Nanobody substitutions against nucleoid-associated protein BN692_01168

Target, BN692_01168 from Sutterellaceae: MRGNMGALLKQAARVQENIKRLQHELEHLEVTGSASGNLVQVTMTCKHALKSVKVDPSLLQEDVDMVEDLIFMATKDCLDQIEKITKEKMAAATAGMPLPPGMSF

Starting nanobody: QVQLQESGGGLVQAGGSLRLSCAASGTTFRIKSTGWYRQAPGKERELVAGIYRGGSLLYADSVKSRFTISRDNAKNTVYLQMNSLKPEDTAVYYCAALPRTPVRIEYWGQGTQVTVSS

Folding the sequences together gives this model.
Amino acid sequence: MRGNMGALLKQAARVQENIKRLQHELEHLEVTGSASGNLVQVTMTCKHALKSVKVDPSLLQEDVDMVEDLIFMATKDCLDQIEKITKEKMAAATAGMPLPPGMSF
Amino acid sequence: QVQLQESGGGLVQAGGSLRLSCAASGTTFRIKSTGWYRQAPGKERELVAGIYRGGSLLYADSVKSRFTISRDNAKNTVYLQMNSLKPEDTAVYYCAALPRTPVRIEYWGQGTQVTVSS
Repeated sequence: MRGNMGALLKQAARVQENIKRLQHELEHLEVTGSASGNLVQVTMTCKHALKSVKVDPSLLQEDVDMVEDLIFMATKDCLDQIEKITKEKMAAATAGMPLPPGMSF
Repeated sequence: QVQLQESGGGLVQAGGSLRLSCAASGTTFRIKSTGWYRQAPGKERELVAGIYRGGSLLYADSVKSRFTISRDNAKNTVYLQMNSLKPEDTAVYYCAALPRTPVRIEYWGQGTQVTVSS
């Protein structure tokens, strides 16, 4: 009765605290996507703040179409990694409990 | 209007080879930059190989050393030679071509099915 409600409230508070910590972690966690070895590298935080784009100088001699394809590939790789990391960390932070209302990533 | 036609798909055993063709028809369109893309069921279309105006080549890591893209300007045709095929190469393969403009305009074919069985 009171013990069951108290345990549920403690678990919910623990999950809410874990989610808050995760949100702060994701704001500073950097991920780098790459294409064709390391000809293009794109770095973002897991909250999608763009940090850098690095283009190998050899690409300055290539067709713009090729450079565009490489940037697209590196950016997509970066976004895919962010999605995977965020999903895994959110699952761990919630331990199977629903997200509190108004909380988002 | 430009029409691209892929051909050469089919069913093949793992370890086998196929050669895909992408030909432009219905106009005097000249292929300059083209890419081969593939889409497996439930997946997004992905670039597999590209050949660009200056002759540079690009390959996805998953097909590097197994696939070769080439262009025959006399036939206005781009090829994808696929060797050492694996079941994970099963997909619909599309070509896309960029004619010759600083503005990126993509023309797509209808696709050709490649199925690799074990």

The site is an acidic, largely helical stretch of the target. Glu62 and Asp63 lie in a loop, followed by helical Asp65, Glu68 and Asp69, interspersed with hydrophobic Met66, Leu70 and Met73. Numbering is sequential along each chain, with no antibody scheme. Structures and outcomes are computed rather than measured, with each effect inferred from how a predicted interface is rated. Every candidate modifies the current lead, initially the starting nanobody.

Candidate 1. Y52R, R53Y and L58G alter CDR2. Binder Tyr52 lies against target Asp65, Met66 and Asp69 and hydrogen-bonds to Asp69, Arg53 bonds through its backbone to target Asp63, and Leu58 covers target Leu70 and Met73. The predicted effect is strongly negative. No reliable pose emerges, plausibly because aromatic and aliphatic packing are removed together.

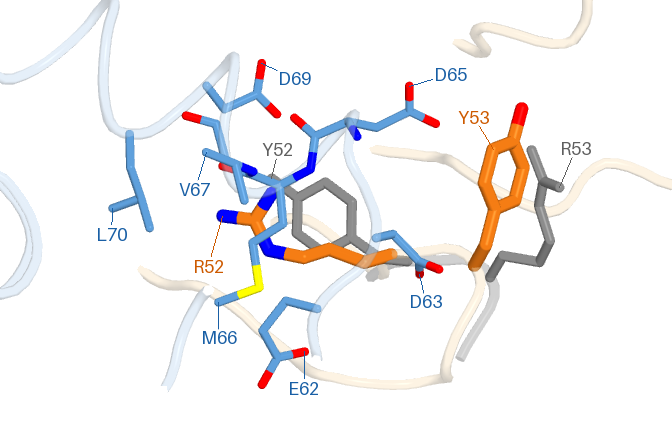
Y52R and R53Y overlaid on the earlier pose, with old side chains gray, new ones orange, and target residues including Asp63, Met66 and Asp69 blue. Dashes in these pictures mark polar contacts in a single prediction; the discussion ignores those that don't recur across predictions.

Candidate 2. S33K, S56Y and R104H span all three CDRs. Binder Ser33 hydrogen-bonds to target Asp65, Ser56 bonds to target Glu62 and touches Met66, and Arg104 forms salt bridges with target Asp65, Glu68 and Asp69. Predicted binding is essentially unchanged, so the current lead stays. In a shifted pose, Lys33 pairs with target Asp69, and Tyr56 bonds to target Ser36 while contacting Leu39 and Met66. His104 only grazes target Asp65, so gains and losses may cancel.

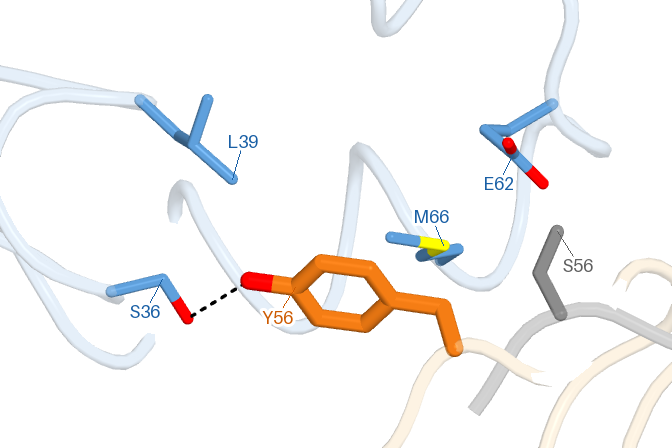
S56Y with target Ser36, Leu39, Glu62 and Met66.

Candidate 3. Y52P, R53H and R104Y replace the binder's tyrosine on the helix, its neighbor at target Asp63, and the arginine bridging the helical carboxylates. This candidate is expected to be a much weaker binder. Its placement is uncertain, and lost packing, lost charge or distortion by proline could each contribute.

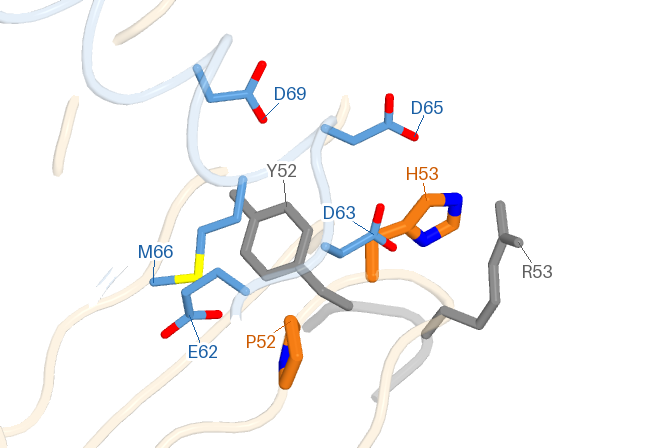
Y52P and R53H with target Asp63, Asp65, Met66 and Asp69.

Candidate 4. G54A, L57I and L58K change CDR2, where the Gly54 backbone bonds to target Asp63, Leu57 brushes target Met66, and Leu58 rests on target Leu70 and Met73. A large negative effect is predicted. The model finds no dependable arrangement. Lysine probably suits the hydrophobic patch poorly, though its effect is not isolated.

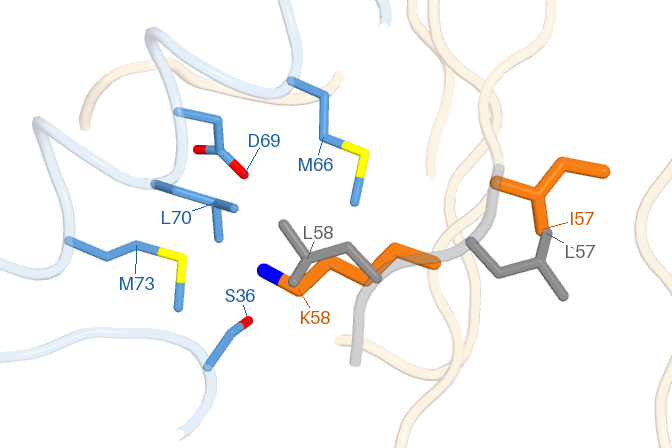
L58K and L57I with target Met66, Leu70 and Met73.

Candidate 5. Y52T alone removes the binder ring lying across target Asp65, Met66 and Asp69. The result is expected to be a far weaker binder. There is no trustworthy pose, and threonine is likely too short to put its hydroxyl where tyrosine does.

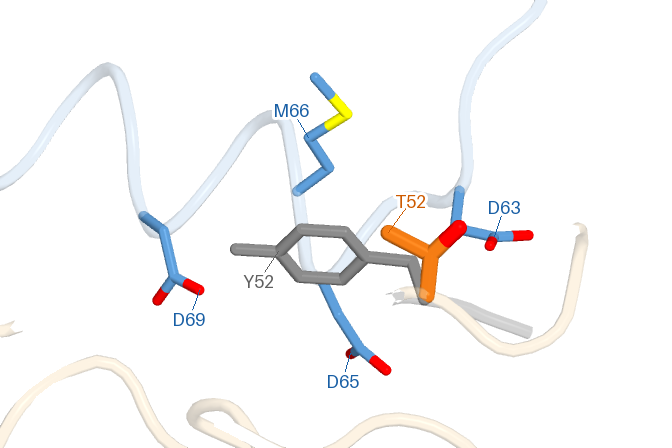
Y52T overlaid on the earlier pose, near target Asp65, Met66 and Asp69.

Candidate 6. Y52D puts a carboxylate in place of the binder's hydrogen-bond donor to target Asp69. The predicted effect is sharply negative. The complex is poorly defined, presumably because aspartate gives up the ring and brings negative charge to an acidic surface.

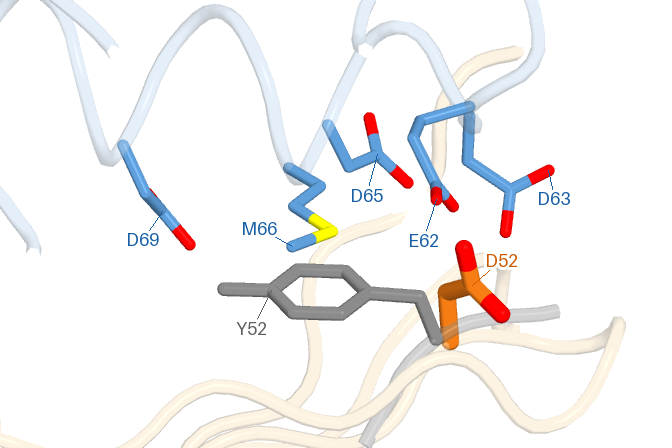
Y52D overlaid on the earlier pose, near target Asp63, Asp65 and Asp69.

Candidate 7. Y52R, L98R and R104S replace the same tyrosine and two CDR3 residues: Leu98, which touches target Asp65, and the salt-bridging Arg104. Much weaker binding is expected. No convincing pose forms, suggesting that arginines elsewhere cannot simply stand in for the original contacts.

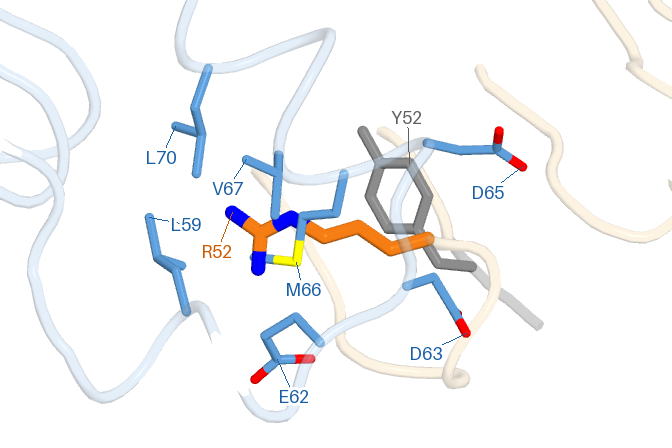
Y52R overlaid on the earlier pose, near target Glu62, Asp65 and Met66.

Candidate 8. Y52F keeps the binder's ring and removes only the hydroxyl that bonds to target Asp69. The predicted effect is large and negative. The nanobody cannot be placed reliably, which points to that hydrogen bond as an anchor.

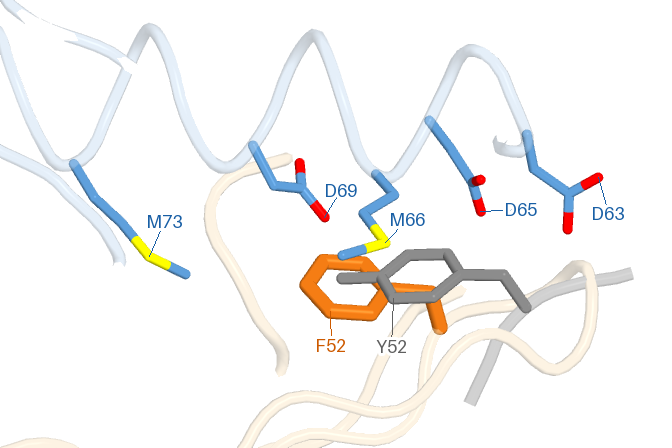
Y52F with target Asp65, Met66 and Asp69.

Candidate 9. S56N swaps an amide for the CDR2 hydroxyl that bonds to target Glu62 beside Met66. This candidate is expected to be a weaker binder. Its pose is uncertain, and asparagine may fail to reproduce serine's hydrogen-bond geometry.

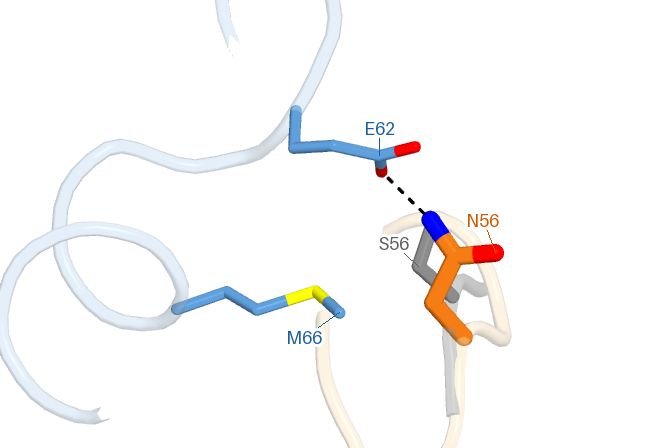
S56N with target Glu62 and Met66.

Candidate 10. L98E introduces an acid in CDR3, where leucine leans on target Asp65. The predicted effect is positive, and this becomes the current lead. Glu98 sits near the like-charged target Asp69, so its own contacts do not explain the gain. The benefit may come from a shift in pose: binder Lys32 now touches target Asp65 and pairs with Asp69, while the binder's Gly55 backbone bonds to target Asp63. Binder Leu47, Arg53 and Arg104 lose links to target Asp69, Asp63 and Glu68, respectively.

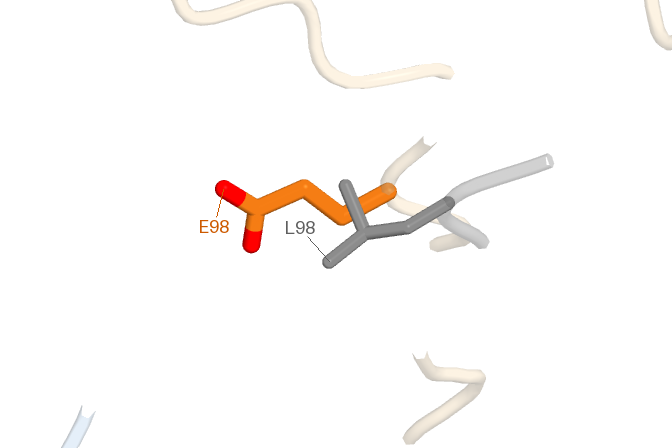
L98E with the old binder overlaid on the new pose and no target residue close enough to draw.

Candidate 11. S56R lengthens a binder serine that now nestles against target Glu62, Asp63 and Met66, hydrogen-bonding to both acids. A much weaker binder is expected. No settled pose appears. Arginine may disrupt close-range bonds despite its complementary charge, but size alone is a doubtful explanation, since candidate 2 accommodates tyrosine.

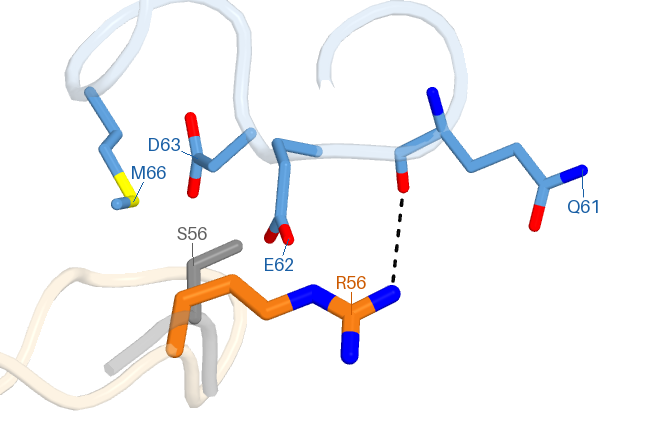
S56R with target Gln61, Glu62, Asp63 and Met66.

Candidate 12. R100K changes a CDR3 arginine that forms salt bridges with target Asp65 and Glu68 in the current lead. The predicted effect is about neutral, and Arg100 stays. Lysine keeps only the Asp65 bridge, suggesting that this pairing is sufficient here.

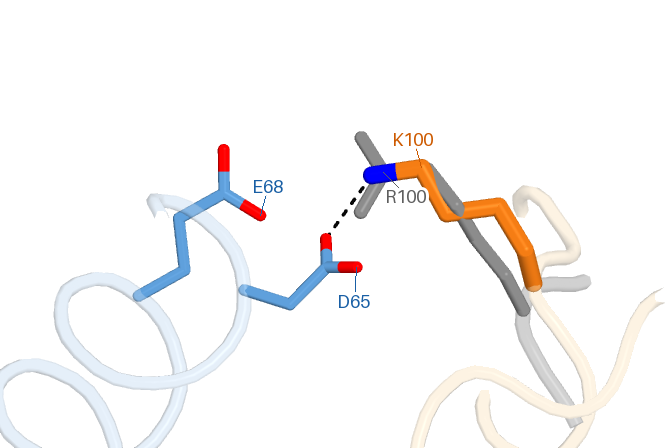
R100K with target Asp65 and Glu68.

Candidate 13. G54F adds a ring to the CDR2 glycine whose backbone bonds to target Asp63. This candidate is expected to be a far weaker binder. Phe54 retains the bond and also lies against Asp63, so the contacts do not account for the loss. The loop may need glycine's conformational freedom.

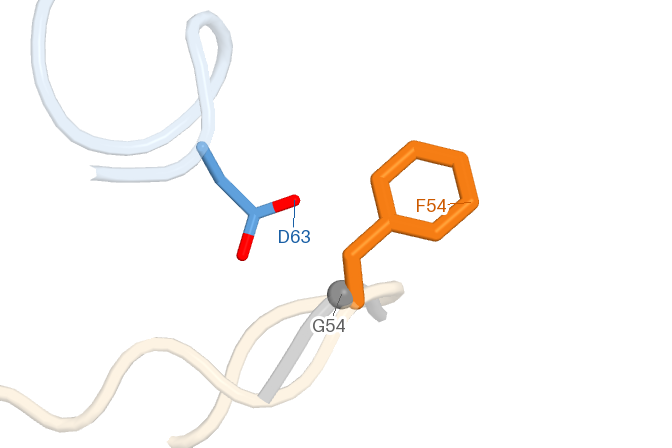
G54F with target Asp63.

Candidate 14. K32R, E98K and P99I alter CDR1 and CDR3. Binder Lys32 touches target Asp65 and pairs with Asp69, Glu98 sits near that same Asp69, and Pro99 has no consistent partner. This candidate is expected to be a stronger binder and becomes the current lead. Arg32 now pairs with target Asp63 and Lys98 with target Asp69, while Ile99 makes no lasting contact. Binder Ser33 and Leu47 regain target Asp65 and Asp69, respectively, and binder Gly54 and Gly55 lose their backbone bonds to target Asp63. Turning repulsion into attraction at position 98 plausibly helps, but the three substitutions are not separated.

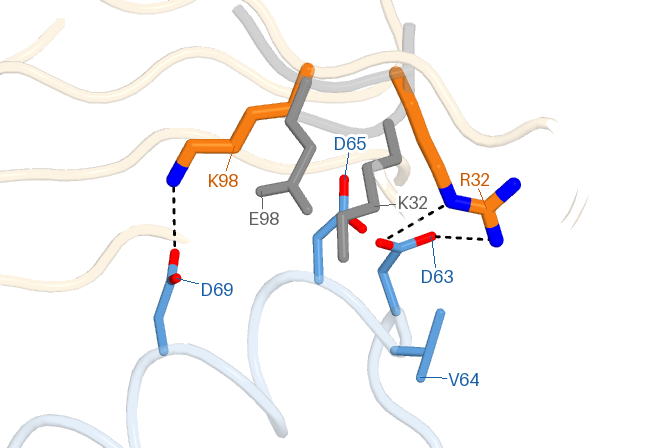
K32R and E98K with the old binder overlaid on the new pose, near target Asp63, Asp65 and Asp69.

Candidate 15. S33A, Y52F and L58F remove the binder hydroxyls bonded to target Asp65 and Asp69 and enlarge the leucine on target Leu70 and Met73. The predicted effect is heavily negative. No clear pose results. Given candidate 8, losing the tyrosine hydroxyl could be enough.

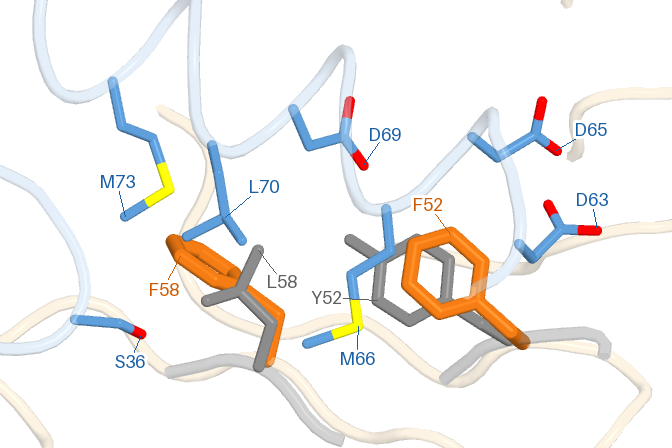
Y52F and L58F overlaid on the earlier pose, near target Asp69, Leu70 and Met73.

Candidate 16. R32L, Y52F and S56Y replace the binder side chains that pair with target Asp63 and hydrogen-bond to target Asp69 and Glu62. Binding is expected to be far weaker. The placement is unreliable, probably because several polar contacts are disturbed at once.

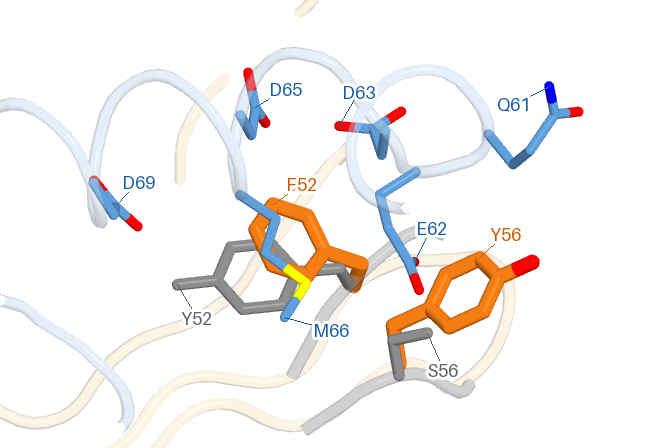
Y52F and S56Y overlaid on the earlier pose, near target Glu62, Met66 and Asp69.

Candidate 14 is the best overall, carrying K32R, L98K and P99I relative to the start. It is expected to be a much stronger binder than the starting nanobody, although confidence in its predicted interface is moderate.

Final nanobody: QVQLQESGGGLVQAGGSLRLSCAASGTTFRIRSTGWYRQAPGKERELVAGIYRGGSLLYADSVKSRFTISRDNAKNTVYLQMNSLKPEDTAVYYCAAKIRTPVRIEYWGQGTQVTVSS

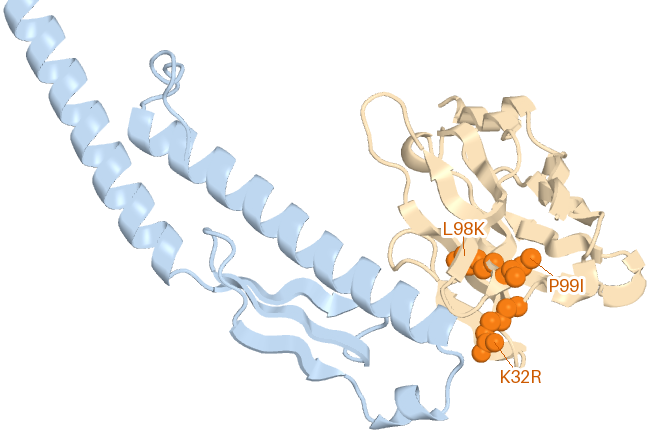
The final complex, with the target pale blue, the binder pale orange, and side chains that differ from the start as orange spheres.

The predictions favor a binder built around Tyr52, with its ring on target Asp65 and Met66 and its hydroxyl bonded to Asp69. Every replacement tried is predicted to weaken binding greatly, even phenylalanine. Around it, they favor basic side chains at binder positions 32, 98, 100 and 104, facing target Asp63, Asp65, Glu68 and Asp69. Lysine serves about as well as arginine at 100. Charge is only part of the picture at 98, where glutamate also outperforms leucine.

The preferred binder also keeps glycine at 54, small hydroxyl side chains at 33 and 56, and leucine at 58 over target Leu70 and Met73, although positions 33 and 58 are only varied alongside others. The predictions argue against bulk at 54, asparagine or arginine at 56, and trading a well-placed hydrogen bond or hydrophobic contact for positive charge merely because the site is acidic.